Student: The target is an XRE family transcriptional regulator from Bacillota.

Target sequence: MVNVNKLKAKMVELGVNVDELSGRIGMDRATFYRRLSANGQTFLIKEADAISKELGMTREEVNEIFFSQFVA

Starting binder sequence: SDRYLEAMLDAIVDDVKTRGGDPDDAAAYEKAFRPLVEELALSEEFVKELIEEGKKFSSPEGKKAAYLEMIKKYMENQ

Structure prediction before any mutation:
């Protein structure tokens, strides 16, 4: 399950909004909003990987944002 | 870099251990991969392929390396 709040916080930190991020990773804006509305549950692996790379996420940030339910 | 996929696989191994499963046993990984079928649109068939491939490796490190390569190929076809 994607931690949508932490993803949004990372975006705020970098000054990047959905319109810019979706454009940078080649993802449809409406589709990105739909992913967020589904509490982040419908992101494809390809999409989540592209987001992590575009935002320069550290390994710890990837764990906290994308794998928080598995992190002990 | 492979940070996303490596984090995914580390989380999978940690989940096996947390559930009391044997991380050396490929069969223990099926339940750990289950949420990814639904959350990340992995196919049930692909998860079965991951489990079978993992049987070729005796350690979680070997299994993770194999899974990493398989998932990278899977992503190319999404």
């Amino acid at each position: 399950m994607v931690n949508v709040n932490k993803l949004k916080a990372k975006m705020v930190e970098l000054g990047v909004n959905v319109d810019e991020l979706s454009g940078r990773i080649g993802m449809d804006r409406a589709t990105f909003y739909r992913r967020l509305s589904a509490n982040g549950q419908t992101f494809l692996i390809k999409e989540a990987d592209a987001i992590s790379k575009e935002l320069g996420m550290t390994r710890e940030e990837v764990n906290e944002i994308f794998f928080s339910q598995f992190v002990a | 870099s492979d940070r996303y996929l490596e984090a995914m696989l580390d989380a999978i191994v940690d989940d096996v251990k947390t559930r009391g499963g044997d991380p050396d046993d490929a069969a223990a990984y099926e339940k750990a991969f289950r949420p990814l079928v639904e959350e990340l649109a992995l196919s049930e068939e692909f998860v079965k392929e991951l489990i079978e491939e993992g049987k070729k490796f005796s350690s979680p490190e070997g299994k993770k390396a194999a899974y990493l390569e398989m998932i990278k190929k899977y992503m190319e076809n999404q």

Every structure and binding outcome here is a computed prediction, with no measurement behind it.

What happens when binder alanine 11, in the first helix, goes to valine?

Tutor: The result is a far poorer predicted binder. Ala11 rests against the target's Phe67 and Phe70, whereas with valine the binder cannot be placed reliably. The space beside those rings is probably too tight for a branched side chain. The starting design remains the reference, meaning the best so far, on which each new edit is made.

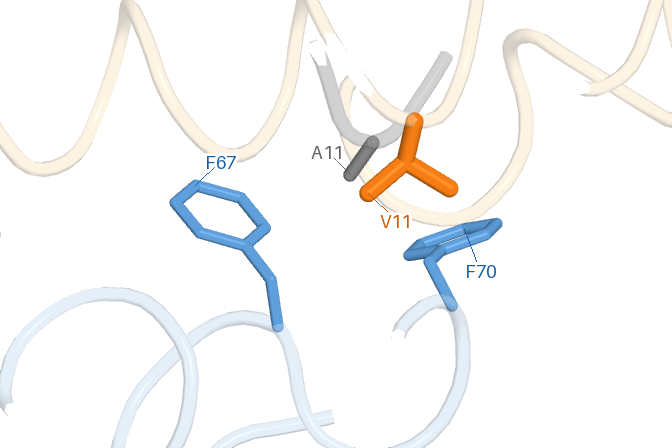
Alanine 11 to valine, overlaid on the reference pose by target Phe67 and Phe70, with the old side chain gray, the new one orange and target residues blue. Here and below, any dashes link polar atoms that lie close in one sampled model; only those that persist from model to model count as bonds in the text.

Student: And alanine 32 to isoleucine, in the second helix?

Tutor: The modelled interaction gets much weaker. Ala32 only grazes target Phe70, yet isoleucine leaves no dependable binding arrangement. The added bulk may crowd that ring or disturb the binder's own packing.

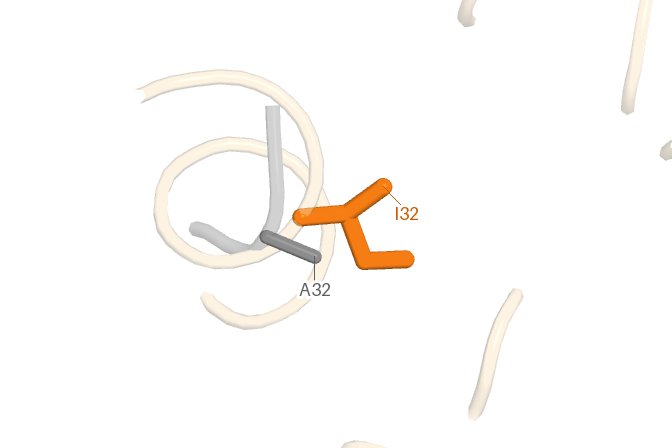
Alanine 32 to isoleucine on the reference pose, with no target residue near enough to draw.

Student: What about leucine 40 to asparagine, in the loop after that helix?

Tutor: The predicted effect is neutral, so the reference stays. Leu40 lies against target Phe43 and Ile45, while asparagine finds no lasting partner. Binder Ala7 also loses target Val62, and binder Glu39 loses target Met1. However, binder Ala41 now meets Ile45, which may compensate.

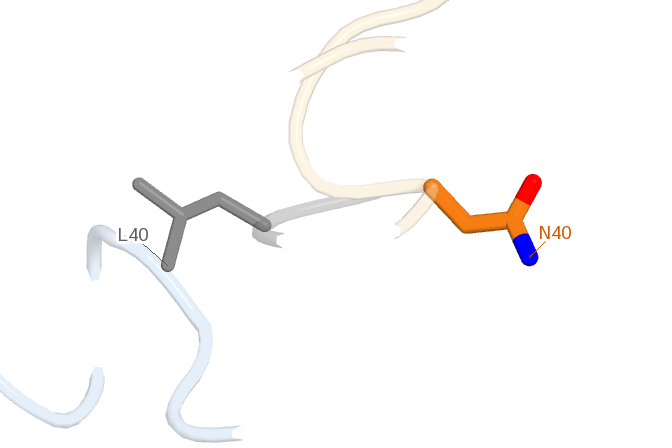
Leucine 40 to asparagine, with the old binder overlaid on the new pose and no target residue near enough to draw.

Student: How does alanine 7 to glutamine fare, in the first helix?

Tutor: It is far inferior by the score. Ala7 nestles against target Arg59, Val62 and Phe67, and the glutamine design has no trustworthy placement. The longer, polar side chain seems hard to accommodate with the rest of the binder as it stands.

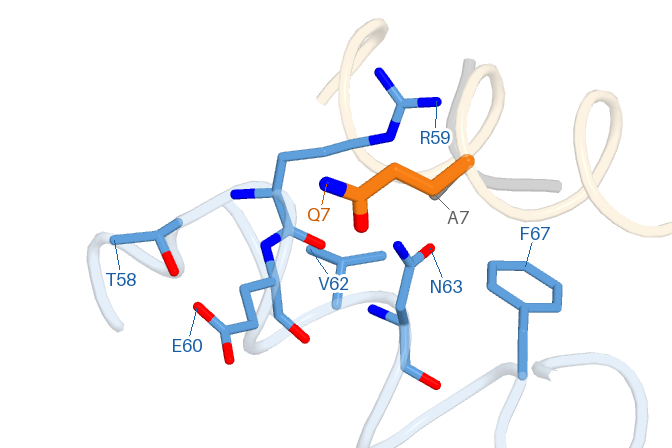
Alanine 7 to glutamine on the reference pose, near target Arg59, Val62, Asn63 and Phe67.

Student: One turn along, what does aspartate 10 to leucine do?

Tutor: It has a large negative predicted effect. Asp10 forms a salt bridge with target Arg59. Leucine is similar in size but uncharged, and the complex becomes uncertain, suggesting that this charge pair helps position the helix.

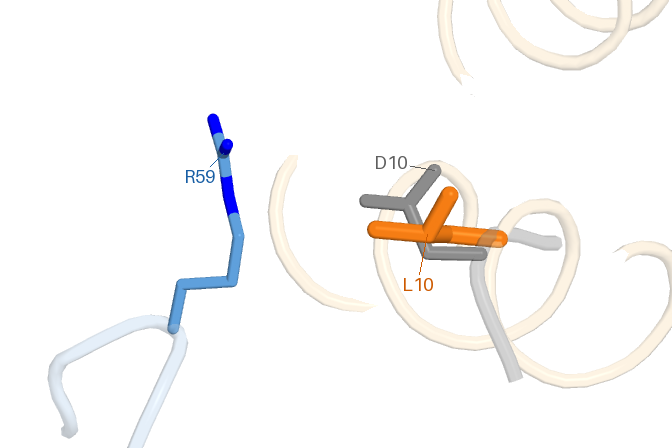
Aspartate 10 to leucine, shown with target Arg59.

Student: Suppose alanine 7 to glutamine comes together with leucine 40 to glycine?

Tutor: That design is a better predicted binder and becomes the reference. Gln7 keeps alanine's contacts with target Arg59, Val62 and Phe67, and its amide adds hydrogen bonds to Asn63 and the Arg59 backbone. Gly40 gives up target Phe43 and Ile45. Elsewhere, binder Ala41 gains contact with Ile45 as binder Ile71 loses it, binder Ile12 reaches target Phe70, and the backbone of binder Ser1 hydrogen-bonds to target Lys53.

Since Gln7 alone does so poorly, its value evidently depends on position 40. Perhaps a smaller, more flexible loop lets the binder settle where glutamine fits. Gly40 is not tested alone, so the gain belongs to the pair.

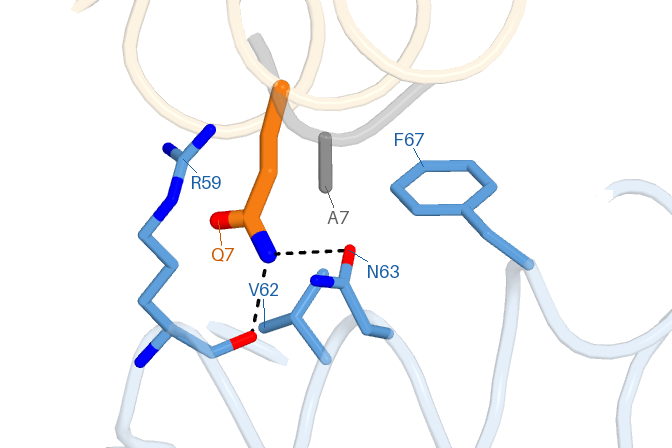
Alanine 7 to glutamine among target Arg59, Val62, Asn63 and Phe67.

Student: What about glutamine 78 to histidine, at the binder's C-terminus?

Tutor: The modelled interaction gets weaker, so Gln78 stays. It leans on target Leu44 and hydrogen-bonds through its backbone to Lys46, while histidine only skims both. A rigid ring may fit this edge less easily than a flexible chain.

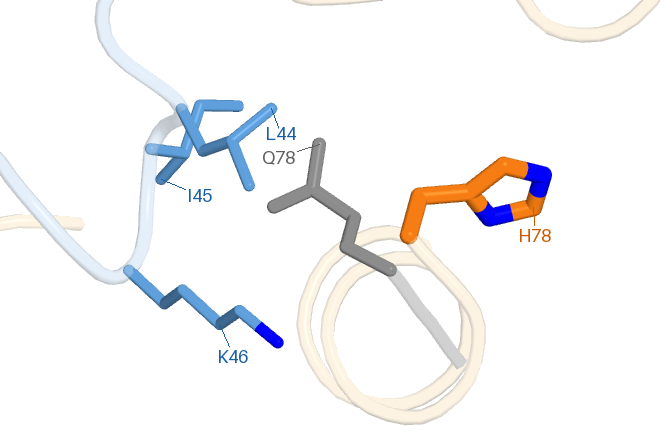
Glutamine 78 to histidine beside target Leu44, Ile45 and Lys46.

Student: And threonine 18 to lysine, late in the first helix?

Tutor: This design is superior by the score, and Lys18 joins the reference. Both threonine and lysine make only glancing contact with target Ala72, so the contacts in this comparison do not explain the gain.

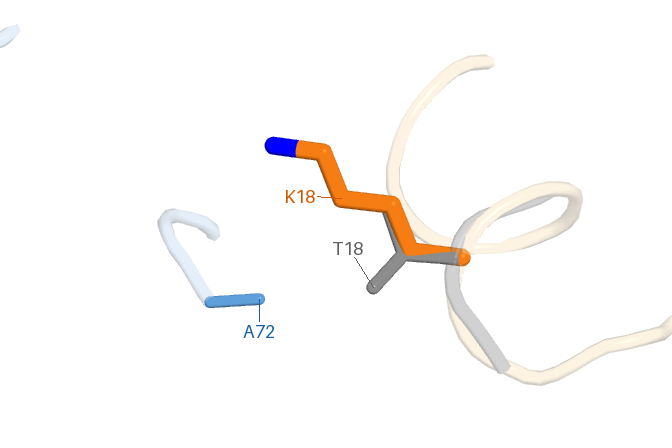
Threonine 18 to lysine near target Ala72.

Student: Near the start of that helix, what comes of tyrosine 4 to aspartate?

Tutor: A much poorer predicted binder. Tyr4 sits among target Ala48, Asp49, Val62, Phe66 and Phe67. With aspartate the binder docks differently, and Asp4 pairs with target Lys8 and touches target Leu36 and Ser37. The original, largely hydrophobic pocket probably needs the ring, and a negative charge would be unwelcome beside Asp49.

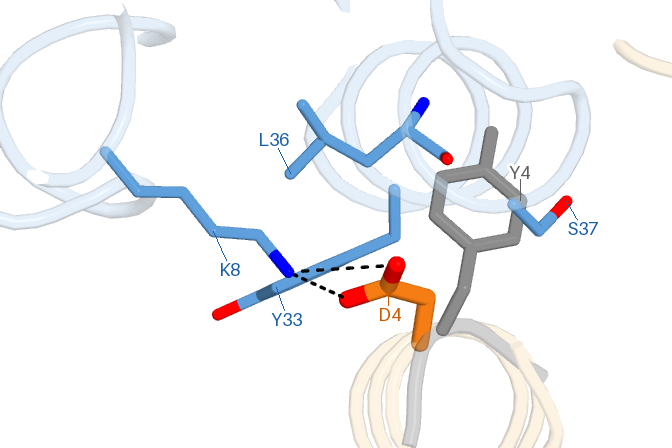
Tyrosine 4 to aspartate, with the old binder overlaid on the new pose near target Lys8, Tyr33, Leu36 and Ser37.

Student: How about glutamine 7 to asparagine with leucine 36 to glutamate, in the second helix?

Tutor: The predicted effect is strongly negative. In the reference, Gln7 bonds to target Arg59 and Asn63, and binder Leu36 covers target Phe70. Here the binder adopts another pose, with Asn7 against target Tyr33. Glu36 forms a salt bridge with target Arg34 and a hydrogen bond to Thr31, but lies near the like-charged Asp28. Either the shorter amide or the new charge could disfavor the original site.

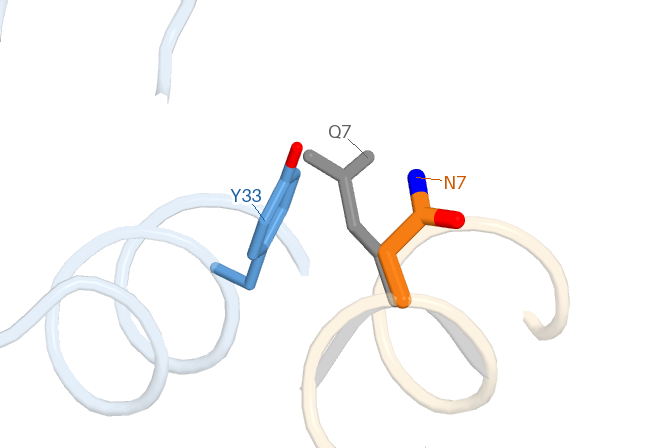
Glutamine 7 to asparagine, with the old binder overlaid on the new pose by target Tyr33.

Student: What of leucine 42 to tryptophan in the loop, plus methionine 75 to phenylalanine in the fourth helix?

Tutor: By the score, that design is far inferior. Leu42 and Met75 both press on target Ile45, and Met75 also meets Lys46. With the aromatic replacements, no convincing complex emerges. Crowding around Ile45 is plausible, though neither edit can be blamed individually.

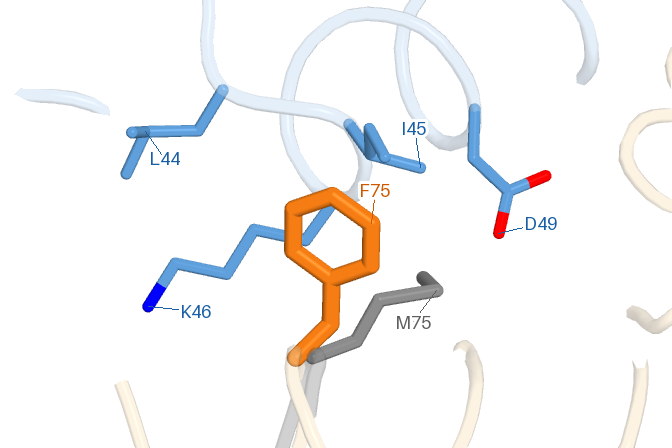
Methionine 75 to phenylalanine on the reference pose, with target Leu44, Ile45, Lys46 and Asp49.

Student: Back in the first helix, what does aspartate 15 to tryptophan do?

Tutor: The modelled interaction gets stronger, making this the reference. Both residues contact target Phe70, but a broad aromatic ring is probably a better partner for it than a carboxylate. Meanwhile, binder Tyr4 picks up target Ser52, and binder Ala11 loses touch with target Phe67.

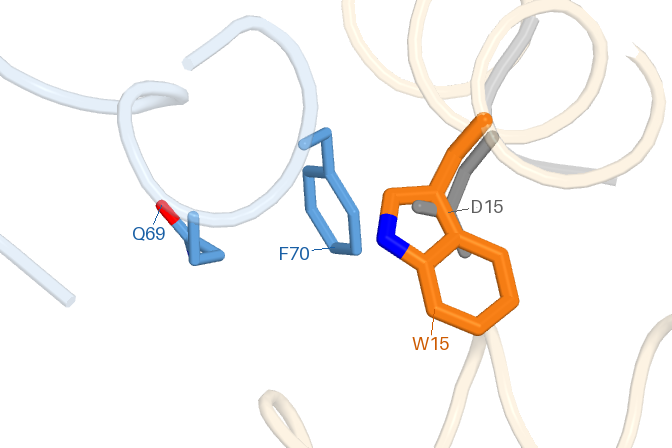
Aspartate 15 to tryptophan beside target Gln69 and Phe70.

Student: And glutamate 38 to histidine in the second helix, with glutamine 78 to lysine?

Tutor: Together they give a poorer predicted binder, and neither is kept. Position 38 hardly reaches target Gln41 either way. Lys78 retains the backbone bond to target Lys46 but loses Leu44, and binder Ser1 lets go of target Lys53. This echoes the histidine edit at 78, although position 38 may share responsibility.

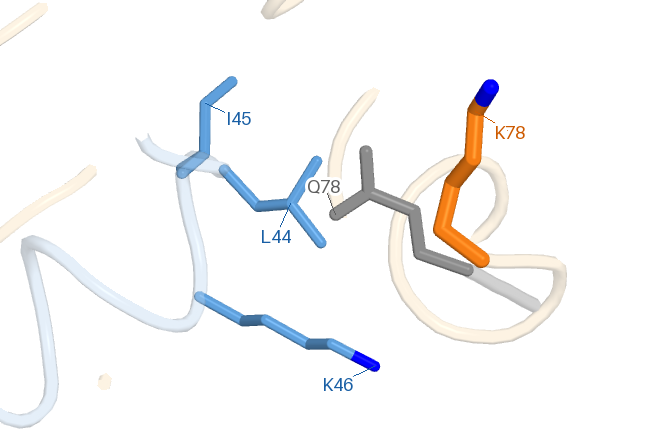
Glutamine 78 to lysine near target Leu44, Ile45 and Lys46.

Student: What happens with alanine 32 to methionine?

Tutor: The predicted effect is large and negative. Met32 makes fuller contact with target Phe70 than alanine does, but binder Leu36 loses that ring. Binder Ser1 and Tyr4 also part from target Lys53 and Ser52, respectively. As with isoleucine, extra bulk here seems to upset the surrounding fit.

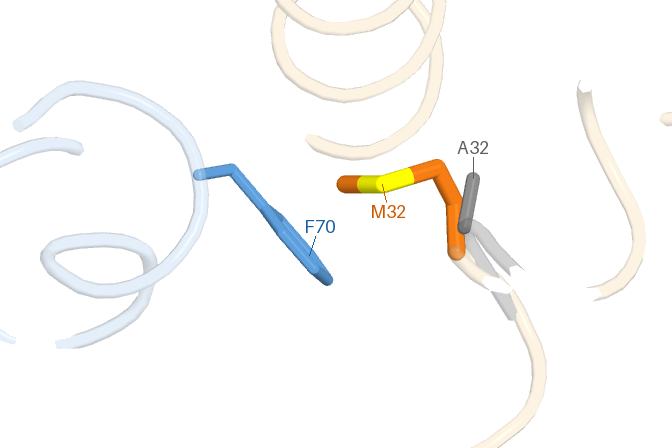
Alanine 32 to methionine beside target Phe70.

Student: How do tyrosine 4 to aspartate and glutamine 7 to asparagine fare together?

Tutor: The modelled interaction becomes far weaker. Tyr4's pocket contacts and Gln7's hydrogen bonds give way to a complex with no settled geometry. Asp4 is already very damaging alone in an earlier reference, so this says little about Asn7 itself.

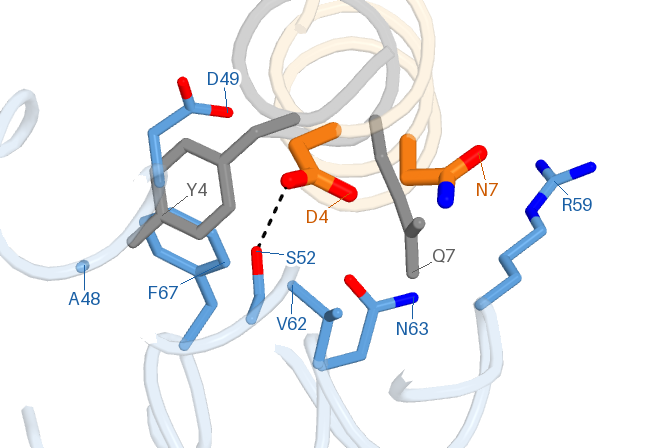
Tyrosine 4 to aspartate and glutamine 7 to asparagine, with target Ala48, Asp49, Ser52, Arg59, Val62, Asn63 and Phe67.

Student: What about tryptophan 15 to histidine?

Tutor: The two designs are about level by the score, and the reference keeps Trp15. Histidine also lies against target Phe70, suggesting that a smaller ring can do much the same job.

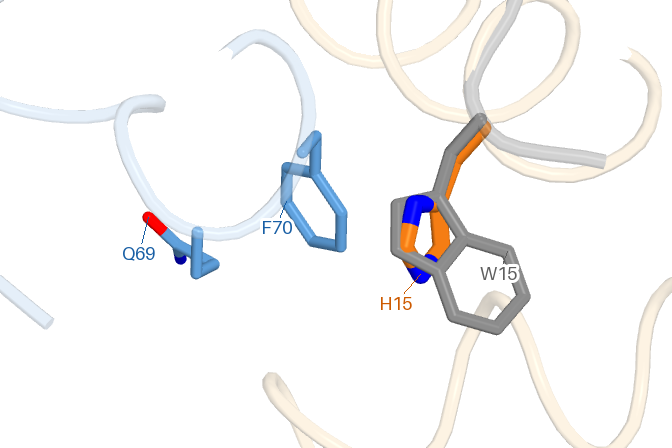
Tryptophan 15 to histidine next to target Gln69 and Phe70.

Student: And glutamine 7 to histidine?

Tutor: That makes a far poorer predicted binder. His7 hydrogen-bonds to target Arg59 and still touches Val62, but lacks glutamine's contacts with Asn63 and Phe67. Binder Glu39 gains a backbone bond to target Thr42, while binder Ser1, Tyr4 and Leu36 lose target Lys53, Ser52 and Phe70, respectively. The ring apparently cannot reproduce glutamine's fit, and the disturbance seems to spread.

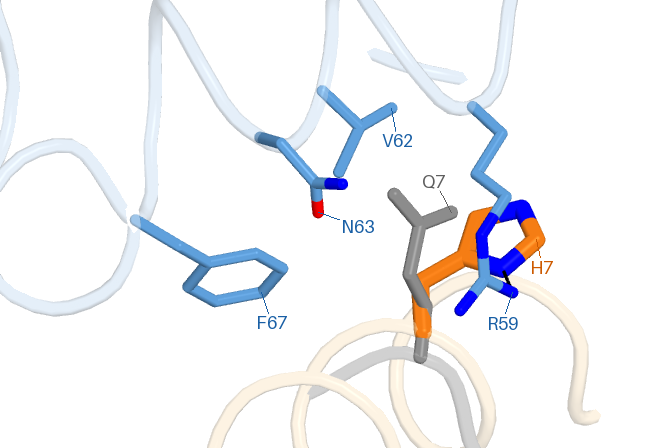
Glutamine 7 to histidine among target Arg59, Val62, Asn63 and Phe67.

Student: Which design is best overall?

Tutor: The one combining alanine 7 to glutamine, leucine 40 to glycine, threonine 18 to lysine and aspartate 15 to tryptophan. It is a far better predicted binder than the start, with a confidently modelled interface.

Its sequence: SDRYLEQMLDAIVDWVKKRGGDPDDAAAYEKAFRPLVEEGALSEEFVKELIEEGKKFSSPEGKKAAYLEMIKKYMENQ

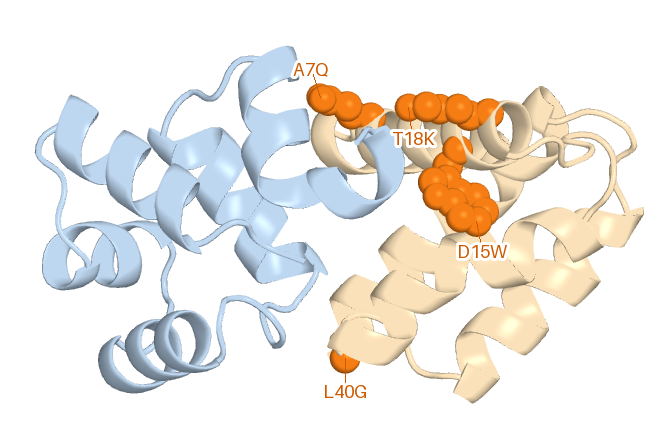
The whole final complex, with the target pale blue, the binder pale orange and side chains that differ from the start as orange spheres.

Student: So what does this target want from a binder?

Tutor: The predictions favor a first helix with an aromatic Tyr4 in the pocket by target Phe66 and Phe67, an acidic Asp10 facing target Arg59, and Gln7 bonding to target Arg59 and Asn63, provided Gly40 accompanies it. Target Phe70 is best served by a small Ala11, hydrophobic Ile12 and Leu36, and a ring at 15, either tryptophan or histidine. Binder Ala41, Leu42 and Met75 give target Ile45 a nonpolar cover.

At the edges, the predictions prefer Gln78 against target Leu44 and Lys46, and lysine at 18. In the final model, Lys18 hydrogen-bonds to the backbone of target Val71, though that bond is not seen when the edit is first made.

They disfavor larger side chains at 11 and 32, aspartate at 4, histidine at 7, loss of the charge at 10, and paired aromatics at 42 and 75. A new contact, as Met32 shows, is no predicted gain if the surrounding fit suffers.